Swapping side chains on a minibinder against a DUF4376 protein

The target is a DUF4376 domain-containing protein from Muribaculaceae, and the sequence used may be just one domain of it. All structures and binding effects described here are computed, and none has been measured.

Target sequence: MQRVQGNPQVALLECTNPVRNRWRVRWDVTTDAYGITSYMEQQLNHRPTVDEIKALISGWISDRTAARILTGFSYDGVPVWLSVENQSNYQRAYTQASLGLPGALPVTFKFGTDDAPVYRTFDTLPELEAFYTAYSAHIQNVQQEGWKAKDNIDLGLYSVD

Starting binder, a 63-residue minibinder: REELLRILARISVGFTAKEFREFRLMLYRAFLASGNRSEKEKDEFAEFLDKLADARREAQRRL

In silico complex, binder last:
Amino acid sequence: MQRVQGNPQVALLECTNPVRNRWRVRWDVTTDAYGITSYMEQQLNHRPTVDEIKALISGWISDRTAARILTGFSYDGVPVWLSVENQSNYQRAYTQASLGLPGALPVTFKFGTDDAPVYRTFDTLPELEAFYTAYSAHIQNVQQEGWKAKDNIDLGLYSVD
Amino acid sequence: REELLRILARISVGFTAKEFREFRLMLYRAFLASGNRSEKEKDEFAEFLDKLADARREAQRRL
């Protein structure tokens, strides 16, 4: 599947070649501020069922949600990669600091990218708690937007023949 | 060749999606009925149908 440019009135389910039983499914039709329309497109070698279309779009939303969690967060102007490993490390540091364990603070994390790393030190629990709260809210917001997007899939748009 | 595509695109420009799909299948059945067709010829006909869909889309834009 890939994002392509095209007409905003594009057919969302199209038989592109009936001899080859070739079909295209389209979703997420978006027109930007410059009037350029793009949409996701998947070519298939069969006519998809409604359930197959739902699974296709839902899978794309799941992948988009995961990508937005991983790469979509910045703190104090610095990108922060929210991999499962990093989330685990951040949670552990916050838990230890909240419990008052010896050596829990200060704590330093590597932010940024491998090519431009930024090492951030948190000296106090209020500083670390502000960071924890910010990335936790990002994850929750992105997940909730993903769930809403899945609930809003309008399969009636694909009932054409 | 190009004249045939232009004519078929013009005939089909107002068809619904279902009617255009059925039209292309009818053309394919006629193609098969007119002789013993090789796999290469069938592939070439499928490519001709891709060109027909392009020509029809161009004709629709001009409306």

The site lies mainly on strands and loops near the target's N-terminus. A strand carrying Glu14, Cys15, Thr16 and Asn17 runs into a loop of Pro18, Val19 and Arg20, and the next strand carries Arg22, Trp23, Arg24 and Arg26. The binder meets this surface with helices 2 and 3. Each design is compared with the parent, the best design so far, and every swap is in the binder.

1. How do L25A, Y28F and R57K together alter the interaction with the target? Prediction: It is greatly diminished, and no reliable bound structure emerges. In the parent, Leu25 and Tyr28 of helix 2 rest against target Pro18 and Val19, while Arg57 of helix 3 forms a salt bridge with target Glu14. Alanine shrinks a hydrophobic contact, phenylalanine drops a hydroxyl and lysine shortens the charge's reach, but their effects cannot be separated.

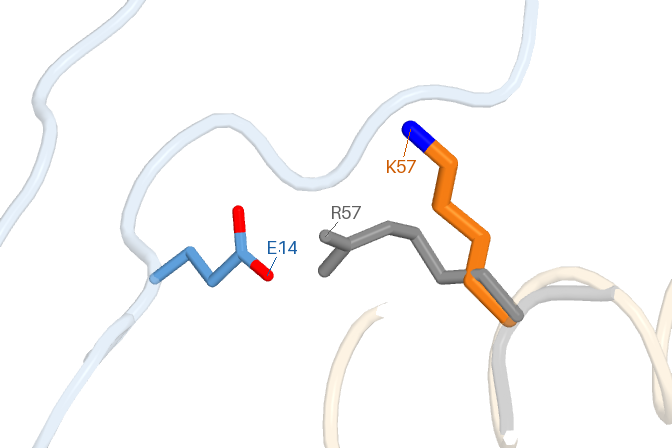
R57K overlaid on the parent's pose near target Glu14, with the old side chain gray, the new one orange and target residues blue. Here and below, any dashes link polar atoms that lie close in one sampled model; the text goes by what most predictions agree on, which may be fewer bonds.

2. Is the E47T variant the better binder? Prediction: No, it is comparable. Glu47 in helix 3 only grazes target Arg20, whereas threonine hydrogen-bonds to it. That bond may be worth little because water competes for such polar groups.

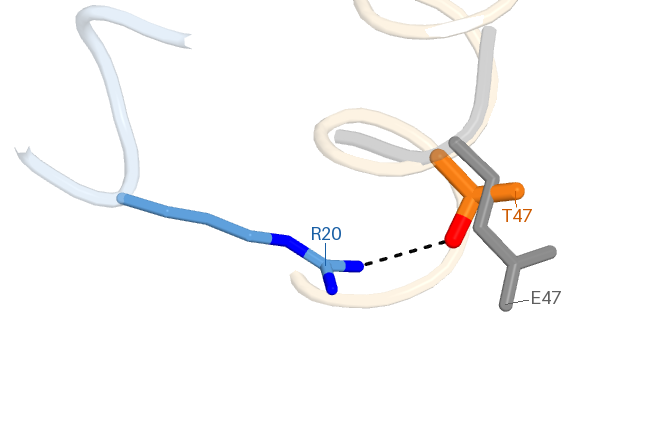
E47T beside target Arg20.

3. Does the variant with R21G, D43F and D50V gain or lose affinity? Prediction: It loses a great deal, and its placement becomes uncertain. In the parent, Arg21 of helix 2 lies against target Cys15, Pro18 and Trp23 and pairs with Asp161. On helix 3, Asp43 forms a salt bridge with target Arg20, and Asp50 forms one with Arg22 while hydrogen-bonding to Asn17. None of the new side chains can make these polar links, and glycine may also loosen the helix.

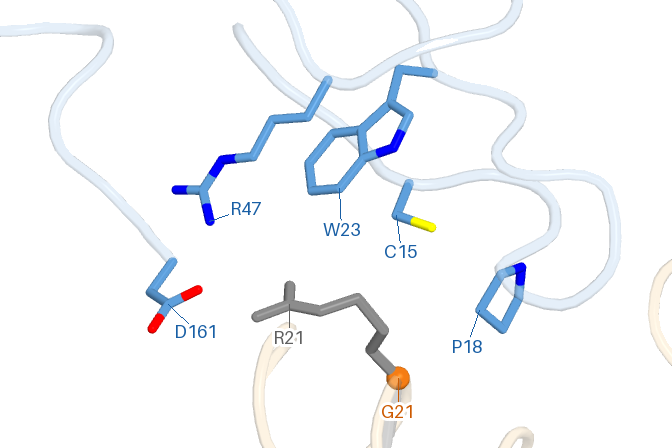
R21G overlaid on the parent's pose, with target Cys15, Pro18, Trp23, Arg47 and Asp161.

4. State how R21H, Y28V and D50N alter the interaction. Prediction: It is sharply diminished, with no dependable binding arrangement. Histidine is shorter than arginine, valine offers target Val19 less surface than tyrosine, and asparagine lacks the charge that pairs with target Arg22. Any of these could contribute.

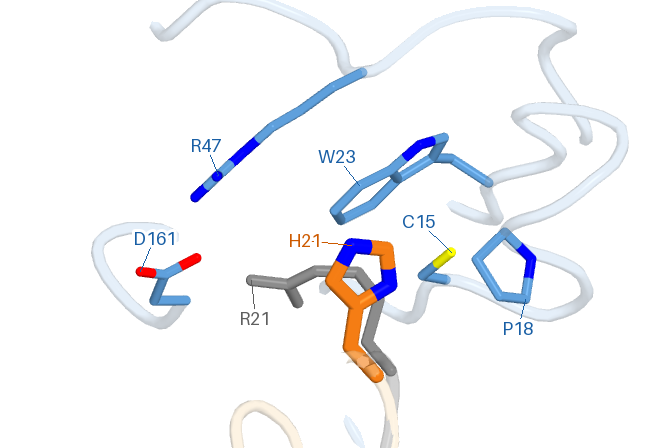
R21H overlaid on the parent's pose, with target Cys15, Pro18, Trp23, Arg47 and Asp161.

5. Does R21E make a better binder? Prediction: No, the two are about level. Glutamate keeps the contact with target Pro18 but gives up Cys15, Trp23 and Asp161, and binder Lys18 also leaves Asp161. In return, a positive charge no longer sits near target Arg47, and binder Asp50 and Ala53 settle against target Asn17 and Thr16. Either these changes offset each other or the link to Asp161 matters little.

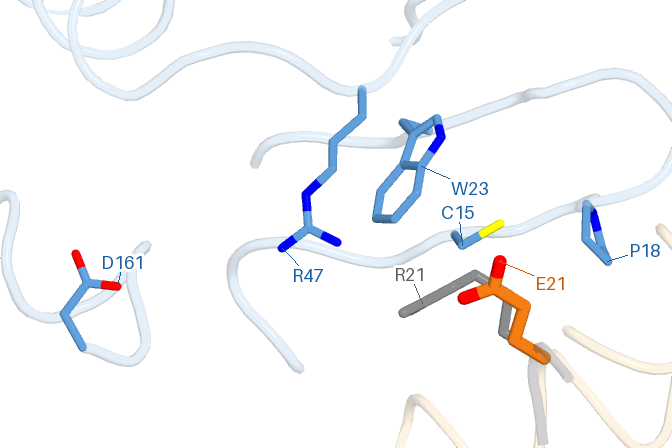
R21E with target Cys15, Pro18, Trp23, Arg47 and Asp161.

6. Tell me whether R21F, A46D and L49R together gain or lose affinity. Prediction: They lose heavily, and the complex cannot be modelled with confidence. In the parent's helix 3, Ala46 sits against target Arg20 with a backbone hydrogen bond to Asn17, and Leu49 touches Val19. Putting charges in this close-fitting patch is plausibly costly, though the rigid ring at position 21 could also be responsible.

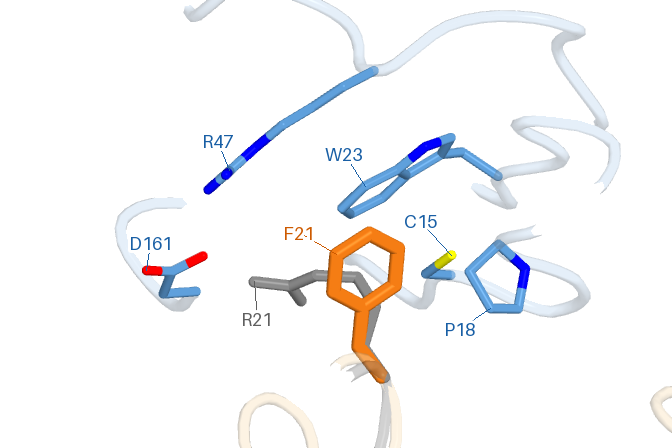
R21F overlaid on the parent's pose, with target Cys15, Pro18, Trp23, Arg47 and Asp161.

7. How do K18N, Y28L and E47V alter the interaction? Prediction: It is much diminished, leaving no trustworthy pose. In the parent, Lys18 of helix 2 touches target Asp161, Tyr28 covers Val19 and Glu47 skims Arg20. Designs 2 and 5 tolerate changing Glu47 and losing the Lys18 contact, so suspicion falls on the missing aromatic ring, although no design isolates it.

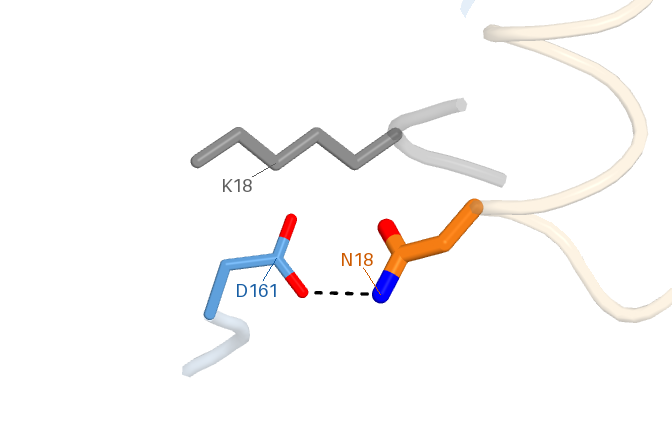
K18N beside target Asp161.

8. Is the D50P variant the better binder? Prediction: No, it is far worse and has no convincing position on the target. Proline can make neither aspartate's hydrogen bond to target Asn17 nor its salt bridge to Arg22. It also tends to kink helices, so the cost may involve both contacts and shape.

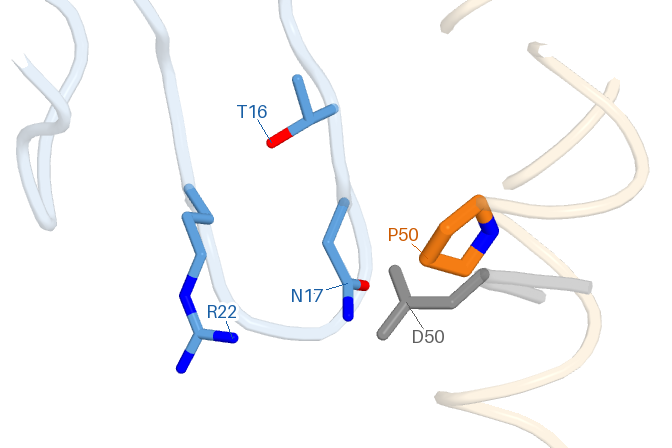
D50P with target Thr16, Asn17 and Arg22.

9. Does the R24Q variant gain or lose affinity? Prediction: It gains substantially and becomes the parent. Binder Arg24, in helix 2, hydrogen-bonds to the backbone of target Cys15 and Thr16 and leans on Pro18. Glutamine keeps the Thr16 bond and the Pro18 contact. Binder Ala17, Ala46 and Asp50 now meet target Glu14, Val19 and Asn17, respectively, while binder Arg57 loses its bridge to Glu14 and Arg21 moves off Pro18 and away from target Arg47. A shorter, neutral side chain probably lets the helices seat better on this arginine-rich surface.

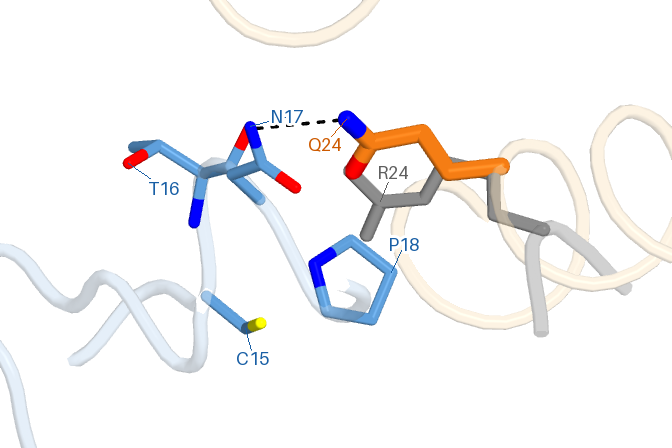
R24Q with target Cys15, Thr16, Asn17 and Pro18.

10. State how E47D alters the interaction. Prediction: It is essentially unaltered, so the parent stays. Aspartate turns a glancing contact with target Arg20 into a salt bridge. As with threonine, a new polar link here brings no clear benefit.

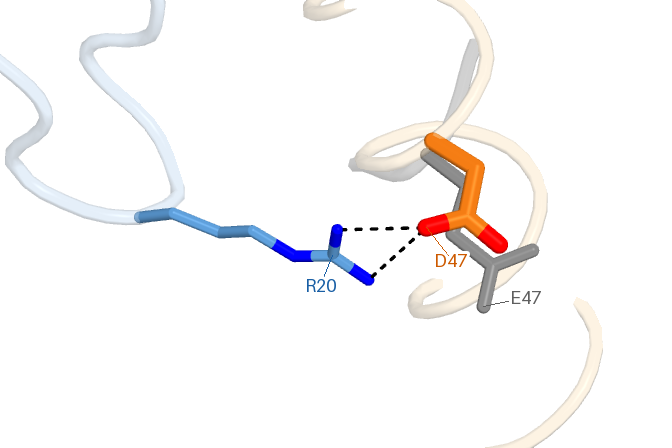
E47D beside target Arg20.

11. Is R21M an improvement on the parent? Prediction: No, it is comparable. Arg21 now rests only on target Cys15, and the flexible, nonpolar methionine reaches Pro18 and Trp23 as well. With arginine, glutamate and methionine all tolerated, this position seems to need no particular charge.

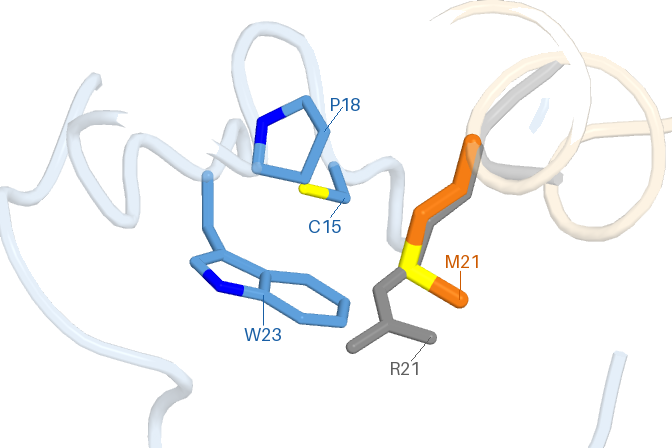
R21M with target Cys15, Pro18 and Trp23.

12. Tell me whether the L49Q variant gains or loses affinity. Prediction: Neither, as affinity is about unchanged. Leucine lies against target Asn17 and Val19, while glutamine only brushes these and Thr16. Binder Ala46 also loses Val19, and Arg21 regains Pro18. Close packing from position 49 appears dispensable.

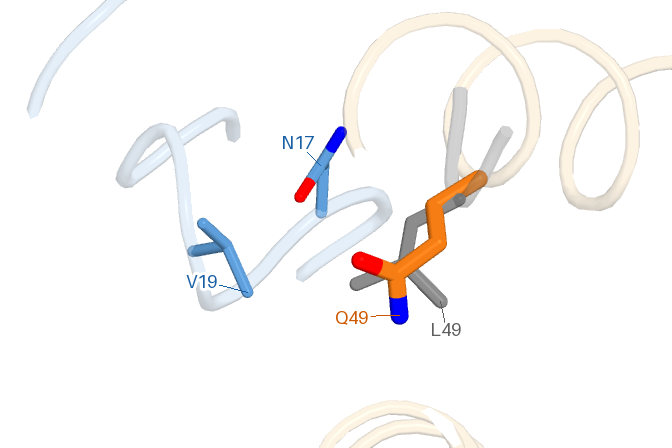
L49Q with target Asn17 and Val19.

13. How do F20K, L49I and A53Y alter the interaction? Prediction: It is diminished. In helix 2, Phe20 skims target Glu14 through Thr16, and lysine skims only Glu14. Ile49 keeps target Asn17 but loses Val19, which binder Phe45 picks up. In helix 3, Tyr53 keeps alanine's contact with target Thr16 and adds hydrogen bonds to Glu14 and Arg26. However, binder Asp50 no longer sits snugly against target Asn17 and Arg22, and Ala17 leaves Glu14. The bulky tyrosine may prop the helix away, but the other swaps could share the blame.

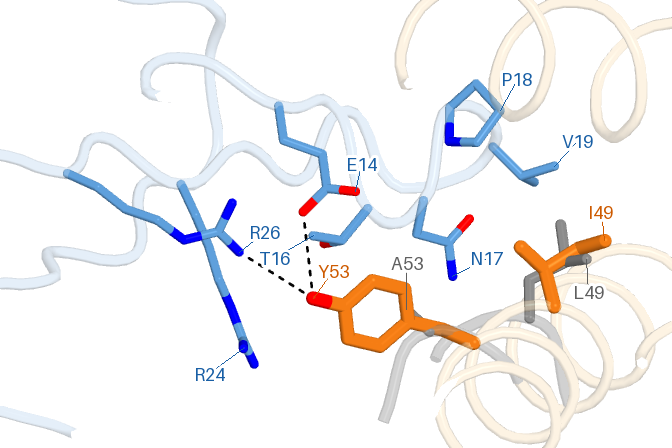
A53Y and L49I with target Glu14, Thr16, Asn17, Pro18, Val19, Arg24 and Arg26.

14. Is the variant with A46L, E47D and R57Q the better binder? Prediction: Yes, it is better and becomes the parent. Leu46 keeps alanine's backbone bond to target Asn17 and brings a larger side chain to Val19 and Arg20, though binder Leu49 loses Val19. Asp47 forms a salt bridge with target Arg20. The old Arg57 touches target Val4 and pairs with Glu41, but sits near the like charge of target Arg24. Gln57 instead hydrogen-bonds to target Arg24, Arg26, Tyr39 and Glu41, since its amide can both donate and accept. E47D alone makes little difference, so the gain probably involves one or both of the other swaps.

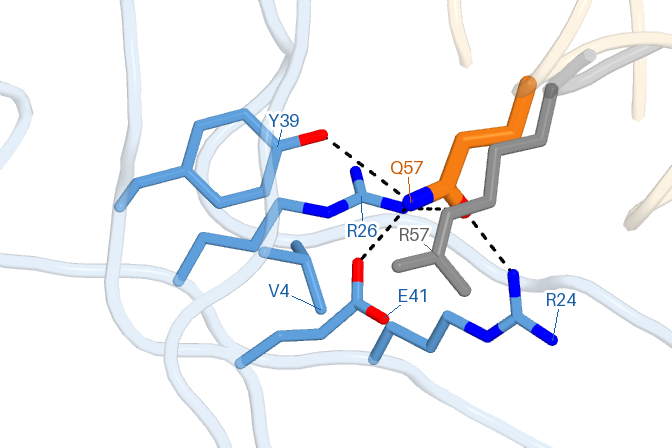
R57Q with target Val4, Arg24, Arg26, Tyr39 and Glu41.

15. Does the L63Q variant gain or lose affinity? Prediction: Neither, to any clear extent. At the binder's C-terminal tip, leucine and glutamine alike just graze target Asn7, so polarity probably has little to act on.

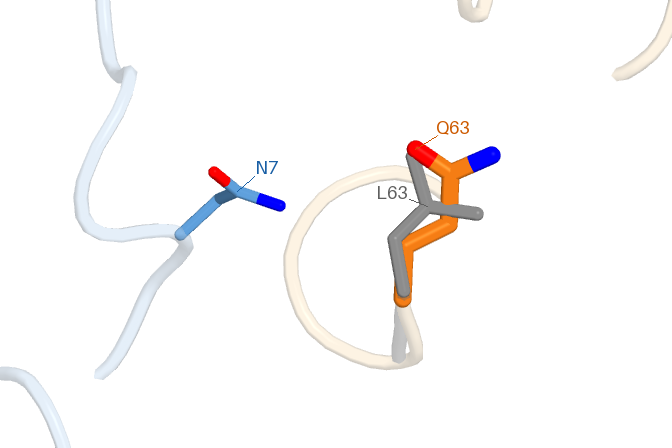
L63Q near target Asn7.

16. State how F15Q alters the interaction. Prediction: It is left much the same. Position 15 lies in a binder loop, where neither side chain makes lasting contact with the target.

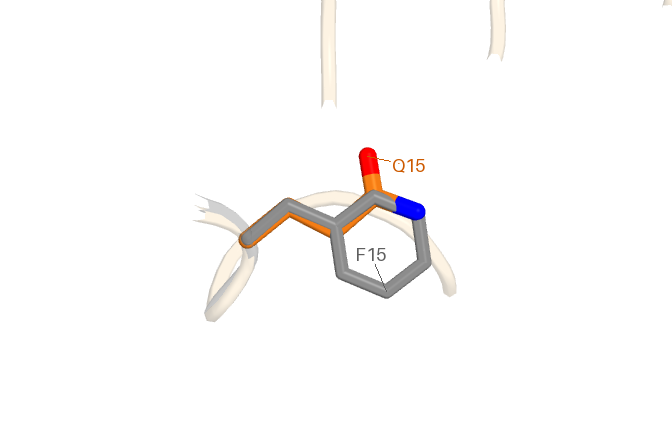
F15Q, with no target residue close enough to be drawn.

17. Is the D50Y variant the better binder? Prediction: No, it is far worse and yields no reliable complex. In this parent, Asp50 hydrogen-bonds to target Asn17 and forms salt bridges with Arg20 and Arg22. Tyrosine removes the charge and probably crowds the spot. Together with the proline result, this suggests that a compact acid suits the position.

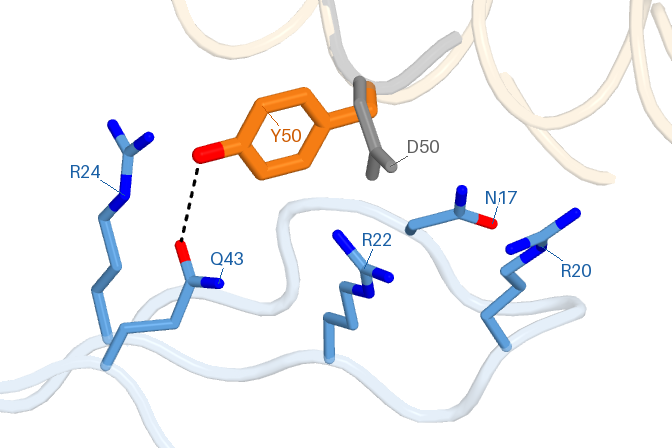
D50Y with target Asn17, Arg20, Arg22, Arg24 and Gln43.

The best design overall is design 14, which carries R24Q, A46L, E47D and R57Q. It is predicted to bind far better than the starting binder, and its interface is modelled with confidence.

Final sequence: REELLRILARISVGFTAKEFREFQLMLYRAFLASGNRSEKEKDEFLDFLDKLADARQEAQRRL

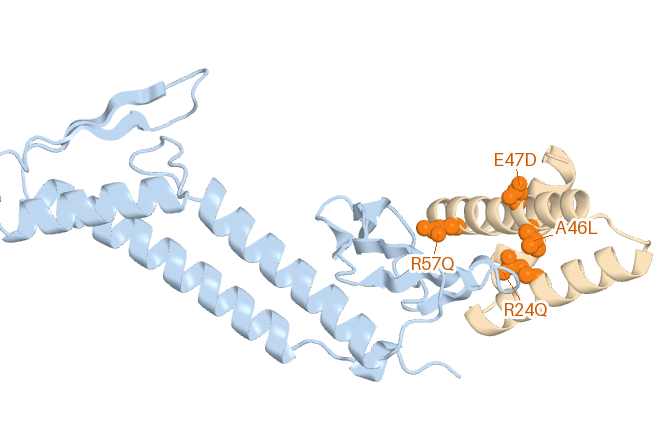
The final complex, with the target pale blue, the binder pale orange and side chains that differ from the start as orange spheres.

The predictions favor a binder that wraps the target's Asn17 to Arg20 stretch and answers its arginines with acids and neutral amides. Binder Asp50, facing target Asn17, Arg20 and Arg22, has the strongest case for being kept, with Asp43, Asp47 and Asp54 adding salt bridges along helix 3. Glutamine is favored over arginine at binder position 24, against the target's Thr16 backbone. It also appears to suit position 57, though that swap is tested only alongside others.

Binder Leu25, Tyr28 and Leu46 cover target Pro18 and Val19, and the predictions support keeping them nonpolar or aromatic, again on evidence from combined swaps. Positions 15, 21, 47, 49 and 63 tolerate the single swaps tried. The predictions argue against proline or tyrosine at position 50 and, more tentatively, against bulk at position 53, new charges at 46 and 49, and positive side chains close to the target's arginines.